# A nanobody at the chain ends of nucleoside 2-deoxyribosyltransferase

The surface covered by this binder lay where the two ends of the target chain came together. It comprised the end of a helix, the short tail beyond it, a hydrophobic patch and a neighboring acidic loop. The target was an archaeal nucleoside 2-deoxyribosyltransferase, and the binder was a nanobody (VHH).

Target sequence: MKIYLAGKLGTESEKERLLKIDLLCKSIGLDTFLPHRDVGICRGIDDVERVFHGDIIEGFNECDLVIASLDGLNVGSGTAWELGYAYAKGIPSIGLKIDEPVEEAIEYLSAIVIGSMPIVRSLEELKNKIIEILNLKV

Starting nanobody: QVQLQESGGGLVEAGGSLRLSCLGSGLVSQLLIRGWFRQAPGKEREFVASILVGSGSTNYADSVKGRFTISRDNAKNTVYLQMSSLKPEDTAVYYCAGRDIYGRDVWGQGTQVTVSS

Here is the predicted structure of the unmutated complex.
């Protein structure tokens, strides 16, 4: 199973949120693609082609699921683009928003993000959701 | 509103082969995982095989490992079950199924497979 981890990466707190999701996925035996680990960050215009190709062309190749870190005061332009791209390709997404209820964050998330995916409120809920979805049985 | 339709069932002699198809229509791109189940007369429905739509990662029931192969063709919205070395014990109604990101299941109506000795 291949999981694309989407989220803002501008601060150490934002990176730490994604690393916690990565550790959760690994704890249940799931493979992840983490853009800042696996491709690196864009440090200037000379990195743009490499980062786009690494994240989008390679990162989404045969991808089963996107997990998006949605904490903070906005989704971020890169994350929003990735979520729209995933939706168009038929790759399902789960959002994680720990810091406040979705109902209080509509202005930050927009109806488009909220309407396109389930959004869970904790790492424990995220883990349970993934396990439930993958356990296809009678 | 995703809909699944099985085809390819029928009567086959023991040791024979059969290929089932599961065509998806509607928002089939919302399915994360697709699979096959079967129900023999007087028995509970049992898992046969599953496939992750994105990666193509598969899982099989022990009773069919090495004899059955699940595959997908995402361009055709279709999942297949190639059955080989069929036994009378494989006689059942075969159902295809899918699950979306919300945990909602969708089921086909089933196709009969009968293996004669």
């Amino acid at each position: 199973m291949k999981i694309y981890l989407a989220g803002k990466l501008g601060t150490e707190s934002e990176k730490e949120r994604l690393l916690k999701i990565d550790l959760l996925c690994k704890s249940i035996g799931l493979d992840t693609f983490l853009p800042h680990r696996d491709v690196g960050i864009c440090r200037g215009i000379d990195d743009v082609e490499r980062v786009f190709h690494g994240d989008i062309i390679e990162g989404f190749n045969e991808c089963d699921l996107v997990i998006a870190s949605l904490d903070g005061l906005n989704v971020g332009s890169g994350t929003a683009w990735e979520l729209g791209y995933a939706y168009a390709k038929g790759i399902p997404s789960i959002g994680l928003k720990i810091d406040e209820p979705v109902e209080e964050a509509i202005e930050y998330l927009s109806a488009i993000v909220i309407g396109s995916m389930p959004i869970v409120r904790s790492l424990e809920e995220l883990k349970n959701k993934i396990i439930e979805i993958l356990n296809l049985k009678v | 509103q995703v809909q699944l339709q099985e085809s390819g069932g029928g009567l086959v002699e023991a040791g024979g082969s059969l290929r089932l198809s599961c065509l998806g229509s509607g928002l089939v791109s919302q399915l994360l995982i697709r699979g096959w189940f079967r129900q023999a007369p007087g028995k509970e429905r049992e898992f046969v095989a599953s496939i992750l739509v994105g990666s193509g990662s598969t899982n099989y029931a022990d009773s069919v490992k090495g004899r059955f192969t699940i595959s997908r063709d995402n361009a055709k919205n279709t999942v297949y079950l190639q059955m080989s070395s069929l036994k009378p014990e494989d006689t059942a109604v075969y159902y295809c199924a899918g699950r979306d990101i919300y945990g909602r299941d969708v089921w086909g109506q089933g196709t009969q497979v009968t293996v004669s000795s």

Every structure and outcome below reflects a computational prediction of the interface, and none was measured in a laboratory. Residues are numbered sequentially along each chain, without an antibody numbering scheme.

The nanobody started with its binding loops CDR1 and CDR3 on the hydrophobic patch, CDR2 on the acidic loop, and framework residues Phe37 and Arg45 against the tail. Each candidate was made from the best design so far and compared with it.

## CDR2 and the acidic loop

The first candidate carried S55K. Binder Ser55 had hydrogen-bonded to target Asp64 through both its side chain and its backbone. The result was a poorer predicted binder and was set aside. Lysine kept the backbone bond, touched target Met1 and formed a salt bridge with target Asp31, while binder Phe37 lost contact with target Val138. The new ion pair probably did not repay the loss of a well-placed hydroxyl.

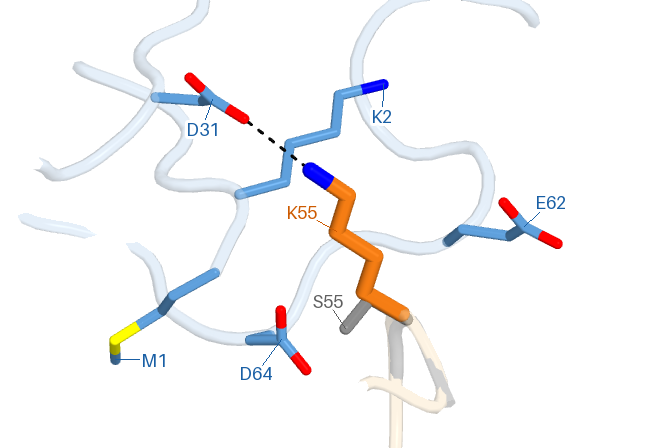
S55K beside target Met1, Asp31 and Asp64, with the old side chain in gray, the new one in orange and target residues in blue. Throughout, dashed lines are the polar contacts of just the one model drawn; the description keeps to bonds found in a majority of the models.

S57I replaced a binder serine that had no steady contact with the target. The replacement was expected to make little difference and was not kept. Isoleucine only grazed target Met1, presumably burying too little surface to matter, and binder Phe37 again parted from target Val138.

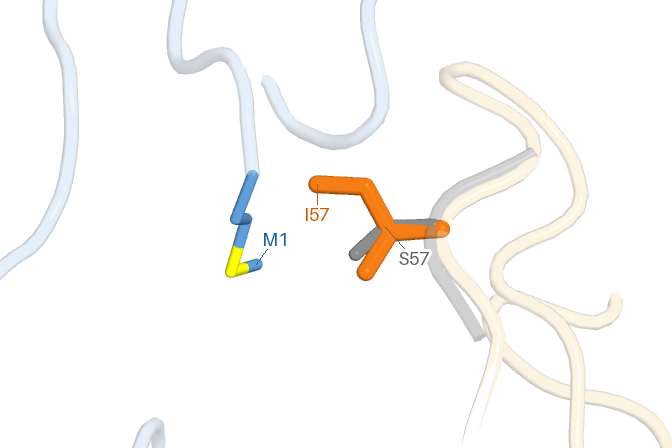
S57I near target Met1.

Binder Ser50, which lightly brushed target Leu136, was changed in S50N. Predicted binding stayed about level, so the serine remained. Asparagine made a hydrogen bond to the backbone of Leu136, but here too the contact between binder Phe37 and target Val138 disappeared. The new bond may merely have offset that loss and the cost of stripping water from an amide.

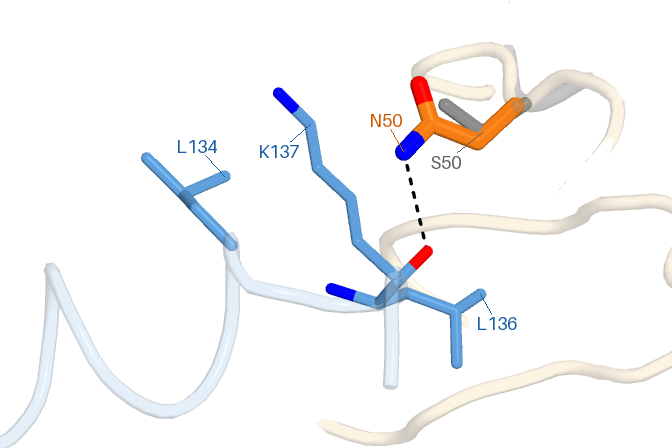
S50N with target Leu134, Leu136 and Lys137.

## The hydrophobic patch and the helix end

S29V/D100Y/I101N altered CDR1 and CDR3 together. Binder Ser29 and Asp100 had made only glancing contact with target Gly90 and Ile133, respectively, whereas Ile101 had rested against target Leu65, Pro92, Ile94, Pro118 and Ile133. This candidate was a far poorer predicted binder and was dropped. It could not be placed reliably on the target. A polar asparagine facing a hydrophobic patch was a plausible cause, but the three effects could not be separated.

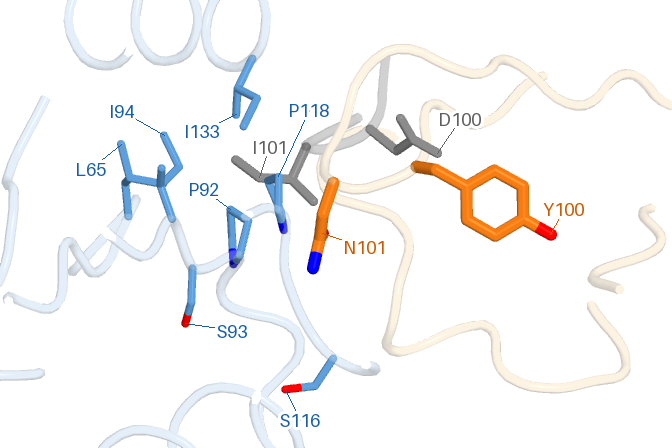
I101N and D100Y with target Leu65, Pro92, Ile94, Pro118 and Ile133.

Next came L32M/I33D/R99K. Binder Leu32 had touched target Leu65, Pro92 and Ile133, and binder Ile33 had touched target Leu136. Binder Arg99 had hydrogen-bonded to the backbone of target Glu132 and Asn135 while lying against Ile133 and Leu136. The combination was expected to hurt greatly and was discarded. With no dependable binding arrangement to inspect, both the charge introduced beside Leu136 and the loss of arginine's bonding geometry remained possible causes.

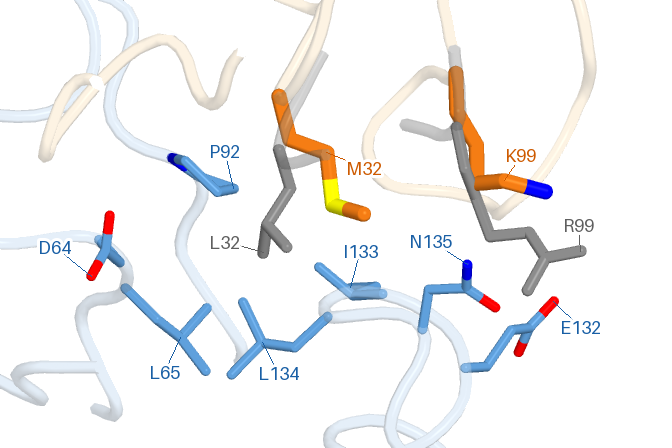
L32M and R99K with target Leu65, Pro92, Glu132, Ile133 and Asn135.

R99Q changed that arginine alone, at its contact with the helix end. The candidate was a much poorer predicted binder, with no well-defined placement, and was not retained. The last turn of a helix exposes backbone carbonyl oxygens, which suit a positively charged group with several hydrogen-bond donors. Glutamine, shorter and neutral, probably could not serve them as well.

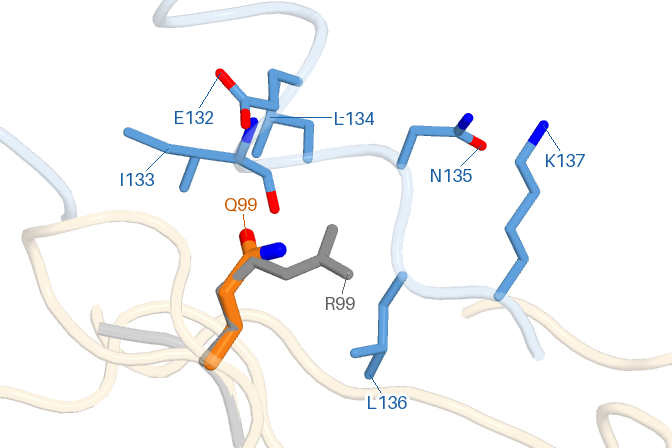
R99Q, laid onto the earlier design's pose, beside target Glu132 through Lys137.

## The tail and the rim

S50M returned to the binder serine at the edge of target Leu136. This replacement was expected to hurt and was left behind. Methionine settled against Leu136, binder Ile33 reached target Leu134, and binder Arg99 gained a bond to the backbone of target Ile133. These added contacts did not explain the decline.

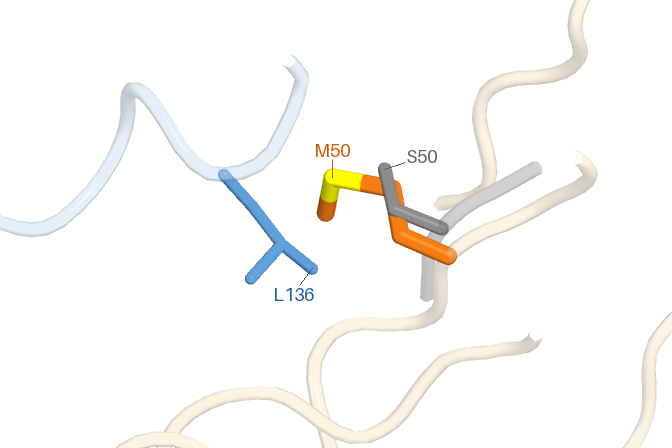
S50M beside target Leu136.

S29T added a methyl group to the binder serine that skimmed target Gly90. The candidate was neither a better nor a poorer predicted binder, and the starting design stood. Threonine found no steady partner, suggesting that this rim position contributed little.

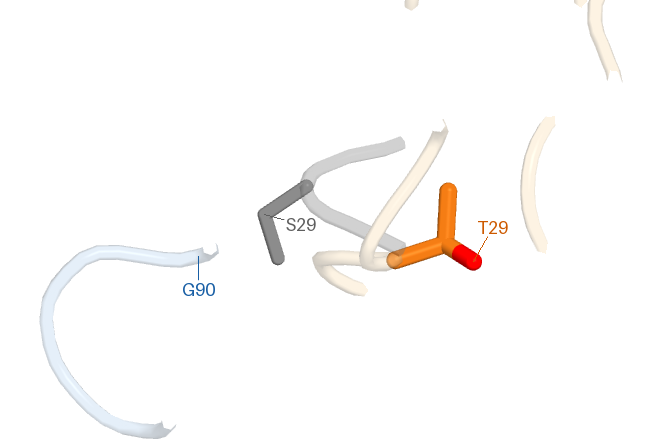
S29T near target Gly90.

## CDR3 along the helix and the patch

R99A shortened the binder side chain that bridged the backbone of target Glu132 and Asn135. It was expected to hurt severely and was rejected. No trustworthy arrangement of the complex emerged. Together with the glutamine result, this suggested that the damage came from losing arginine's interactions, since a methyl group was unlikely to crowd the site.

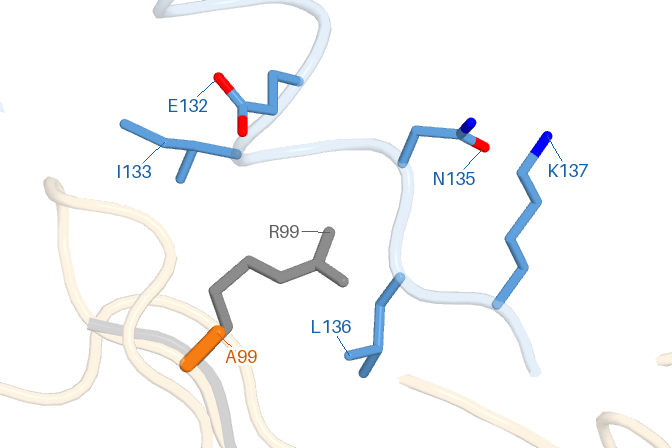
R99A, laid onto the earlier design's pose, with target Glu132, Ile133, Asn135 and Leu136.

L52Y/R99E/Y102W reversed the charge at the same position and enlarged two other binder residues. Leu52 had lain against target Met1 and Asp64. Tyr102 had touched target Met117 and Pro118, with hydrogen bonds to the Met117 backbone and, through its own backbone, to target Lys129. The candidate was a far poorer predicted binder and was dropped. Its position on the target was uncertain. Glutamate would suit backbone carbonyls badly, but the aromatic replacements could not be judged separately.

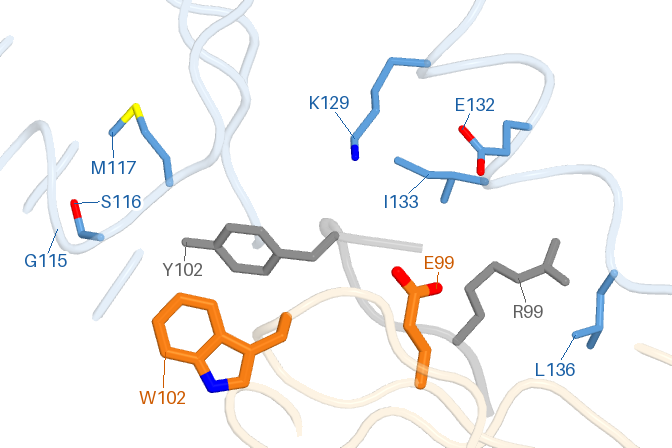
Y102W and R99E, laid onto the earlier design's pose, with target Met117, Lys129, Glu132 and Ile133.

I101A trimmed the binder isoleucine that covered target Leu65, Pro92, Ile94, Pro118 and Ile133. This was a better predicted binder and became the best design so far. Alanine touched only Pro118, but contacts appeared elsewhere. Binder Gln30 bonded to the backbone of target Tyr87, binder Leu32 reached target Met1, and binder Arg99 bonded to the backbone of target Ile133. Removing the β-branched side chain may have let the surrounding loops seat more closely.

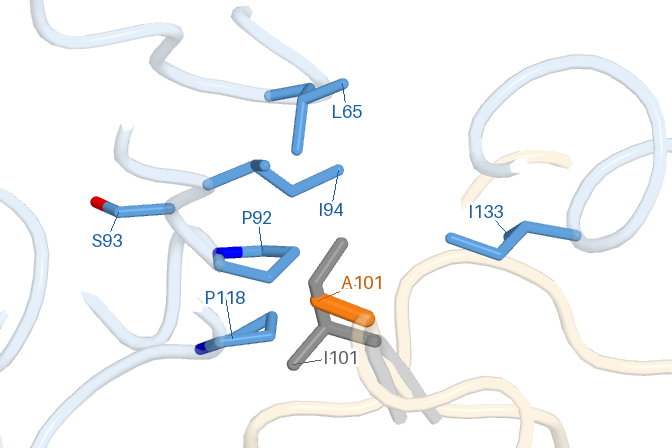
I101A with target Leu65, Pro92, Ile94, Pro118 and Ile133.

## The borders of the hydrophobic patch

With Ala101 in place, Q30R replaced the binder glutamine that bonded to the backbone of target Tyr87 and lay against Tyr87 and Gly90. Expected binding was essentially unchanged, and glutamine stayed. Arginine preserved the bond and the packing at Tyr87, though not at Gly90, so either long polar side chain seemed adequate.

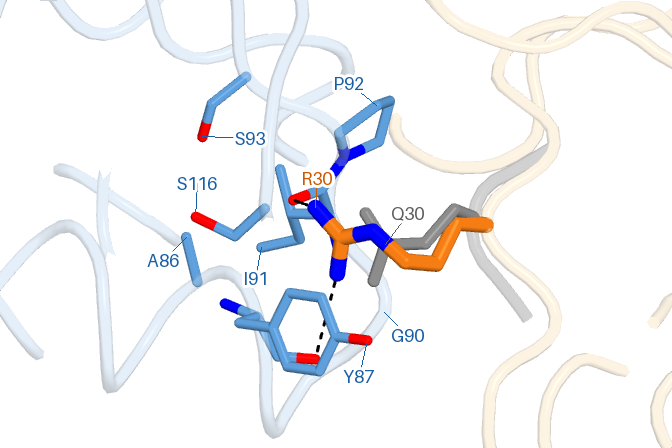
Q30R near target Tyr87 and Gly90.

L52V shortened the binder leucine resting on target Met1 and Asp64. The candidate was a much poorer predicted binder and was set aside. Valine scarcely reached Asp64 and lost Met1. Binder Ser50 now pressed on target Leu136, while binder Gln30 lost its bond to target Tyr87. Leucine's reach probably helped to seat the wider interface.

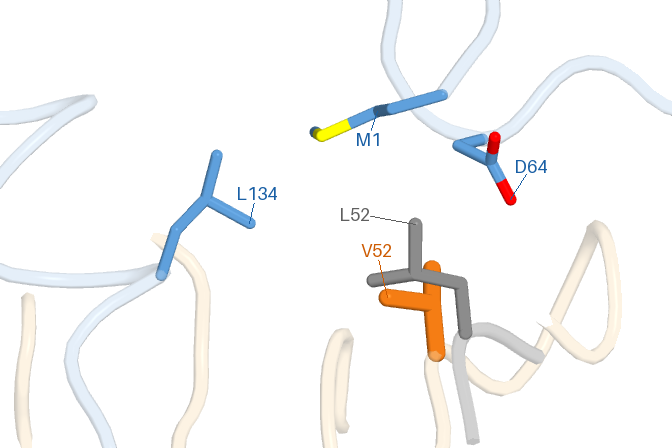
L52V with target Met1, Asp64 and Leu134.

G103L placed a side chain where a binder glycine had only grazed target Ile133. It was expected to help, and it joined Ala101 in the best design so far. Leucine lay against target Glu132 and Ile133, and binder Leu52 gained contact with target Leu134. Covering more of the helix apparently outweighed the loss of the bonds from binder Arg99 to target Ile133 and from binder Tyr102 to target Lys129.

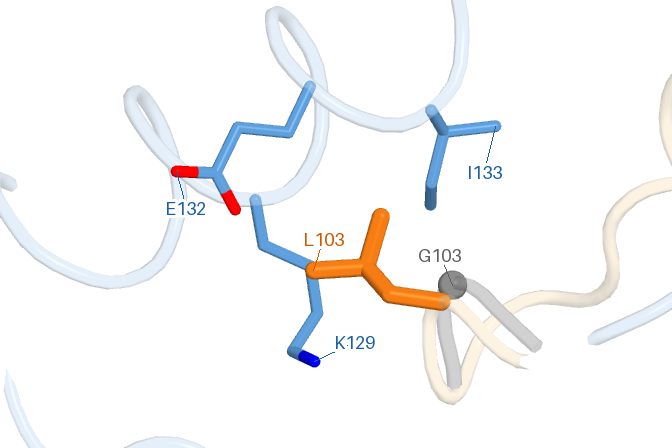
G103L beside target Lys129, Glu132 and Ile133.

## Where CDR1 and CDR3 met the target

L32W enlarged the binder leucine lying among target Met1, Leu65, Pro92 and Ile133. The replacement was expected to hurt greatly and was not carried forward. Tryptophan kept Pro92 and Ile133 and reached target Leu134, but lost Met1 and Leu65, and binder Arg99 no longer rested on Ile133. The double ring may have been too bulky for these surroundings.

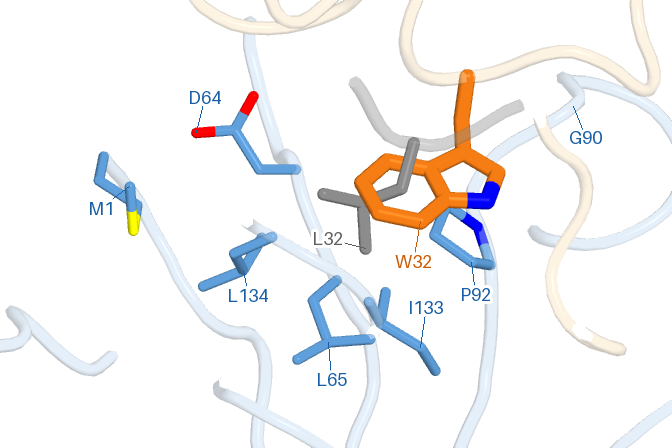
L32W with target Met1, Leu65, Pro92, Ile133 and Leu134.

L32F/A101L/Y102R changed the same leucine along with binder Ala101, which touched target Pro118, and binder Tyr102, which lay on target Met117 and Pro118 and bonded to the Met117 backbone. The candidate was a better predicted binder, and all three replacements entered the best design so far. Phe32 touched target Pro92 and Ile133, and Arg102 had no steady partner. Leu101 lay against target Tyr87, Gly90, Ile91 and Pro92, largely a different site from the one isoleucine had occupied. Binder Arg99 regained its bond to the Ile133 backbone but stopped packing against that residue, while binder Leu52 and Leu103 lost target Leu134 and Glu132, respectively.

The new seat for Leu101 may have contributed, although no single replacement could be credited. Phenylalanine gave up Met1 and Leu65 just as tryptophan had, so those losses alone did not account for the L32W result.

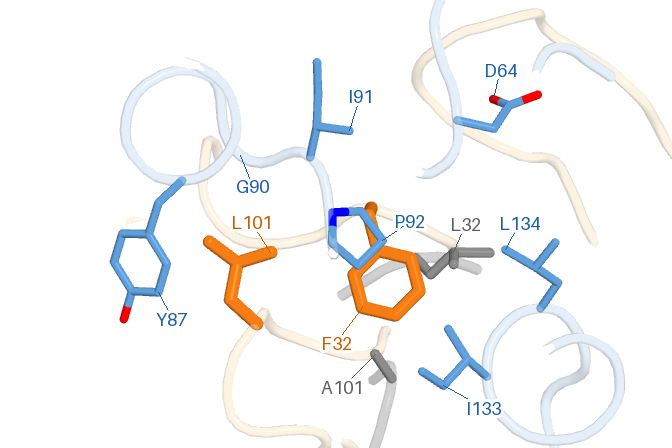
L32F and A101L with target Tyr87, Gly90, Ile91, Pro92 and Ile133.

R99Q was then made in this remodelled CDR3, where the arginine bonded to the backbone of target Glu132, Ile133 and Asn135 and lay against Leu136. The candidate was a far poorer predicted binder, so arginine stayed. Glutamine only brushed Ile133. Binder Leu52 regained target Leu134, but binder Arg45 left target Val138, and a backbone bond between binder Ser55 and target Glu62 disappeared. The new packing seemed unable to substitute for arginine's hold on the helix end.

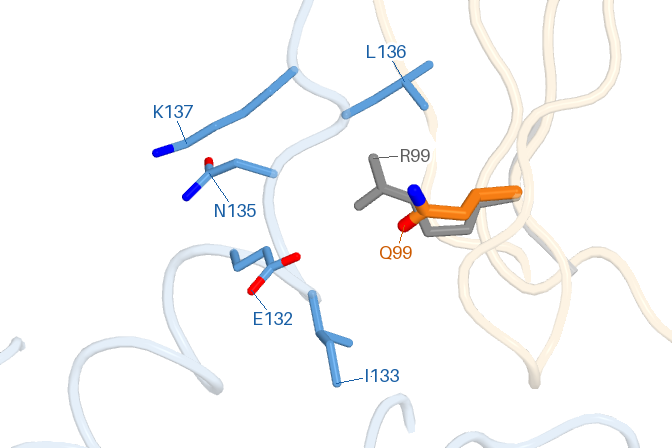
R99Q with target Glu132, Ile133, Asn135 and Leu136.

## The interface as a whole

The best design overall differed from the start by L32F/I101L/Y102R/G103L. It was a far better predicted binder than the starting nanobody, with a confidently modelled interface.

Final nanobody: QVQLQESGGGLVEAGGSLRLSCLGSGLVSQLFIRGWFRQAPGKEREFVASILVGSGSTNYADSVKGRFTISRDNAKNTVYLQMSSLKPEDTAVYYCAGRDLRLRDVWGQGTQVTVSS

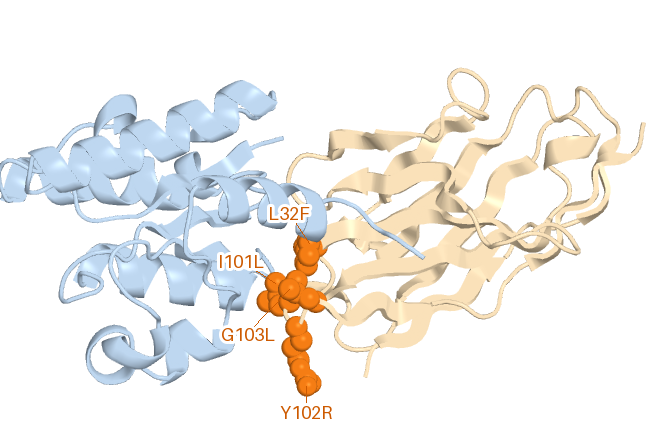
The final complex, with the target in pale blue, the binder in pale orange and the side chains that differ from the start as orange spheres.

Above all, the predictions favored arginine at binder position 99, donating hydrogen bonds to the backbone at the target's helix end. In CDR2 they favored leucine's reach at 52 and serine's small hydroxyl at 55, both against target Asp64. Binder Ile33, Phe37 and Arg45 covered the tail, though none was tested alone.

On the hydrophobic patch, the predictions favored fitted nonpolar side chains: leucine at binder position 103, and either alanine at 101 with Leu32 or, better, leucine at 101 together with Phe32 and Arg102. The single replacements at 29, 30 and 57 made little difference. The changes to avoid, by these predictions, were removing Arg99, shortening Leu52, and introducing tryptophan at 32, methionine at 50 or lysine at 55.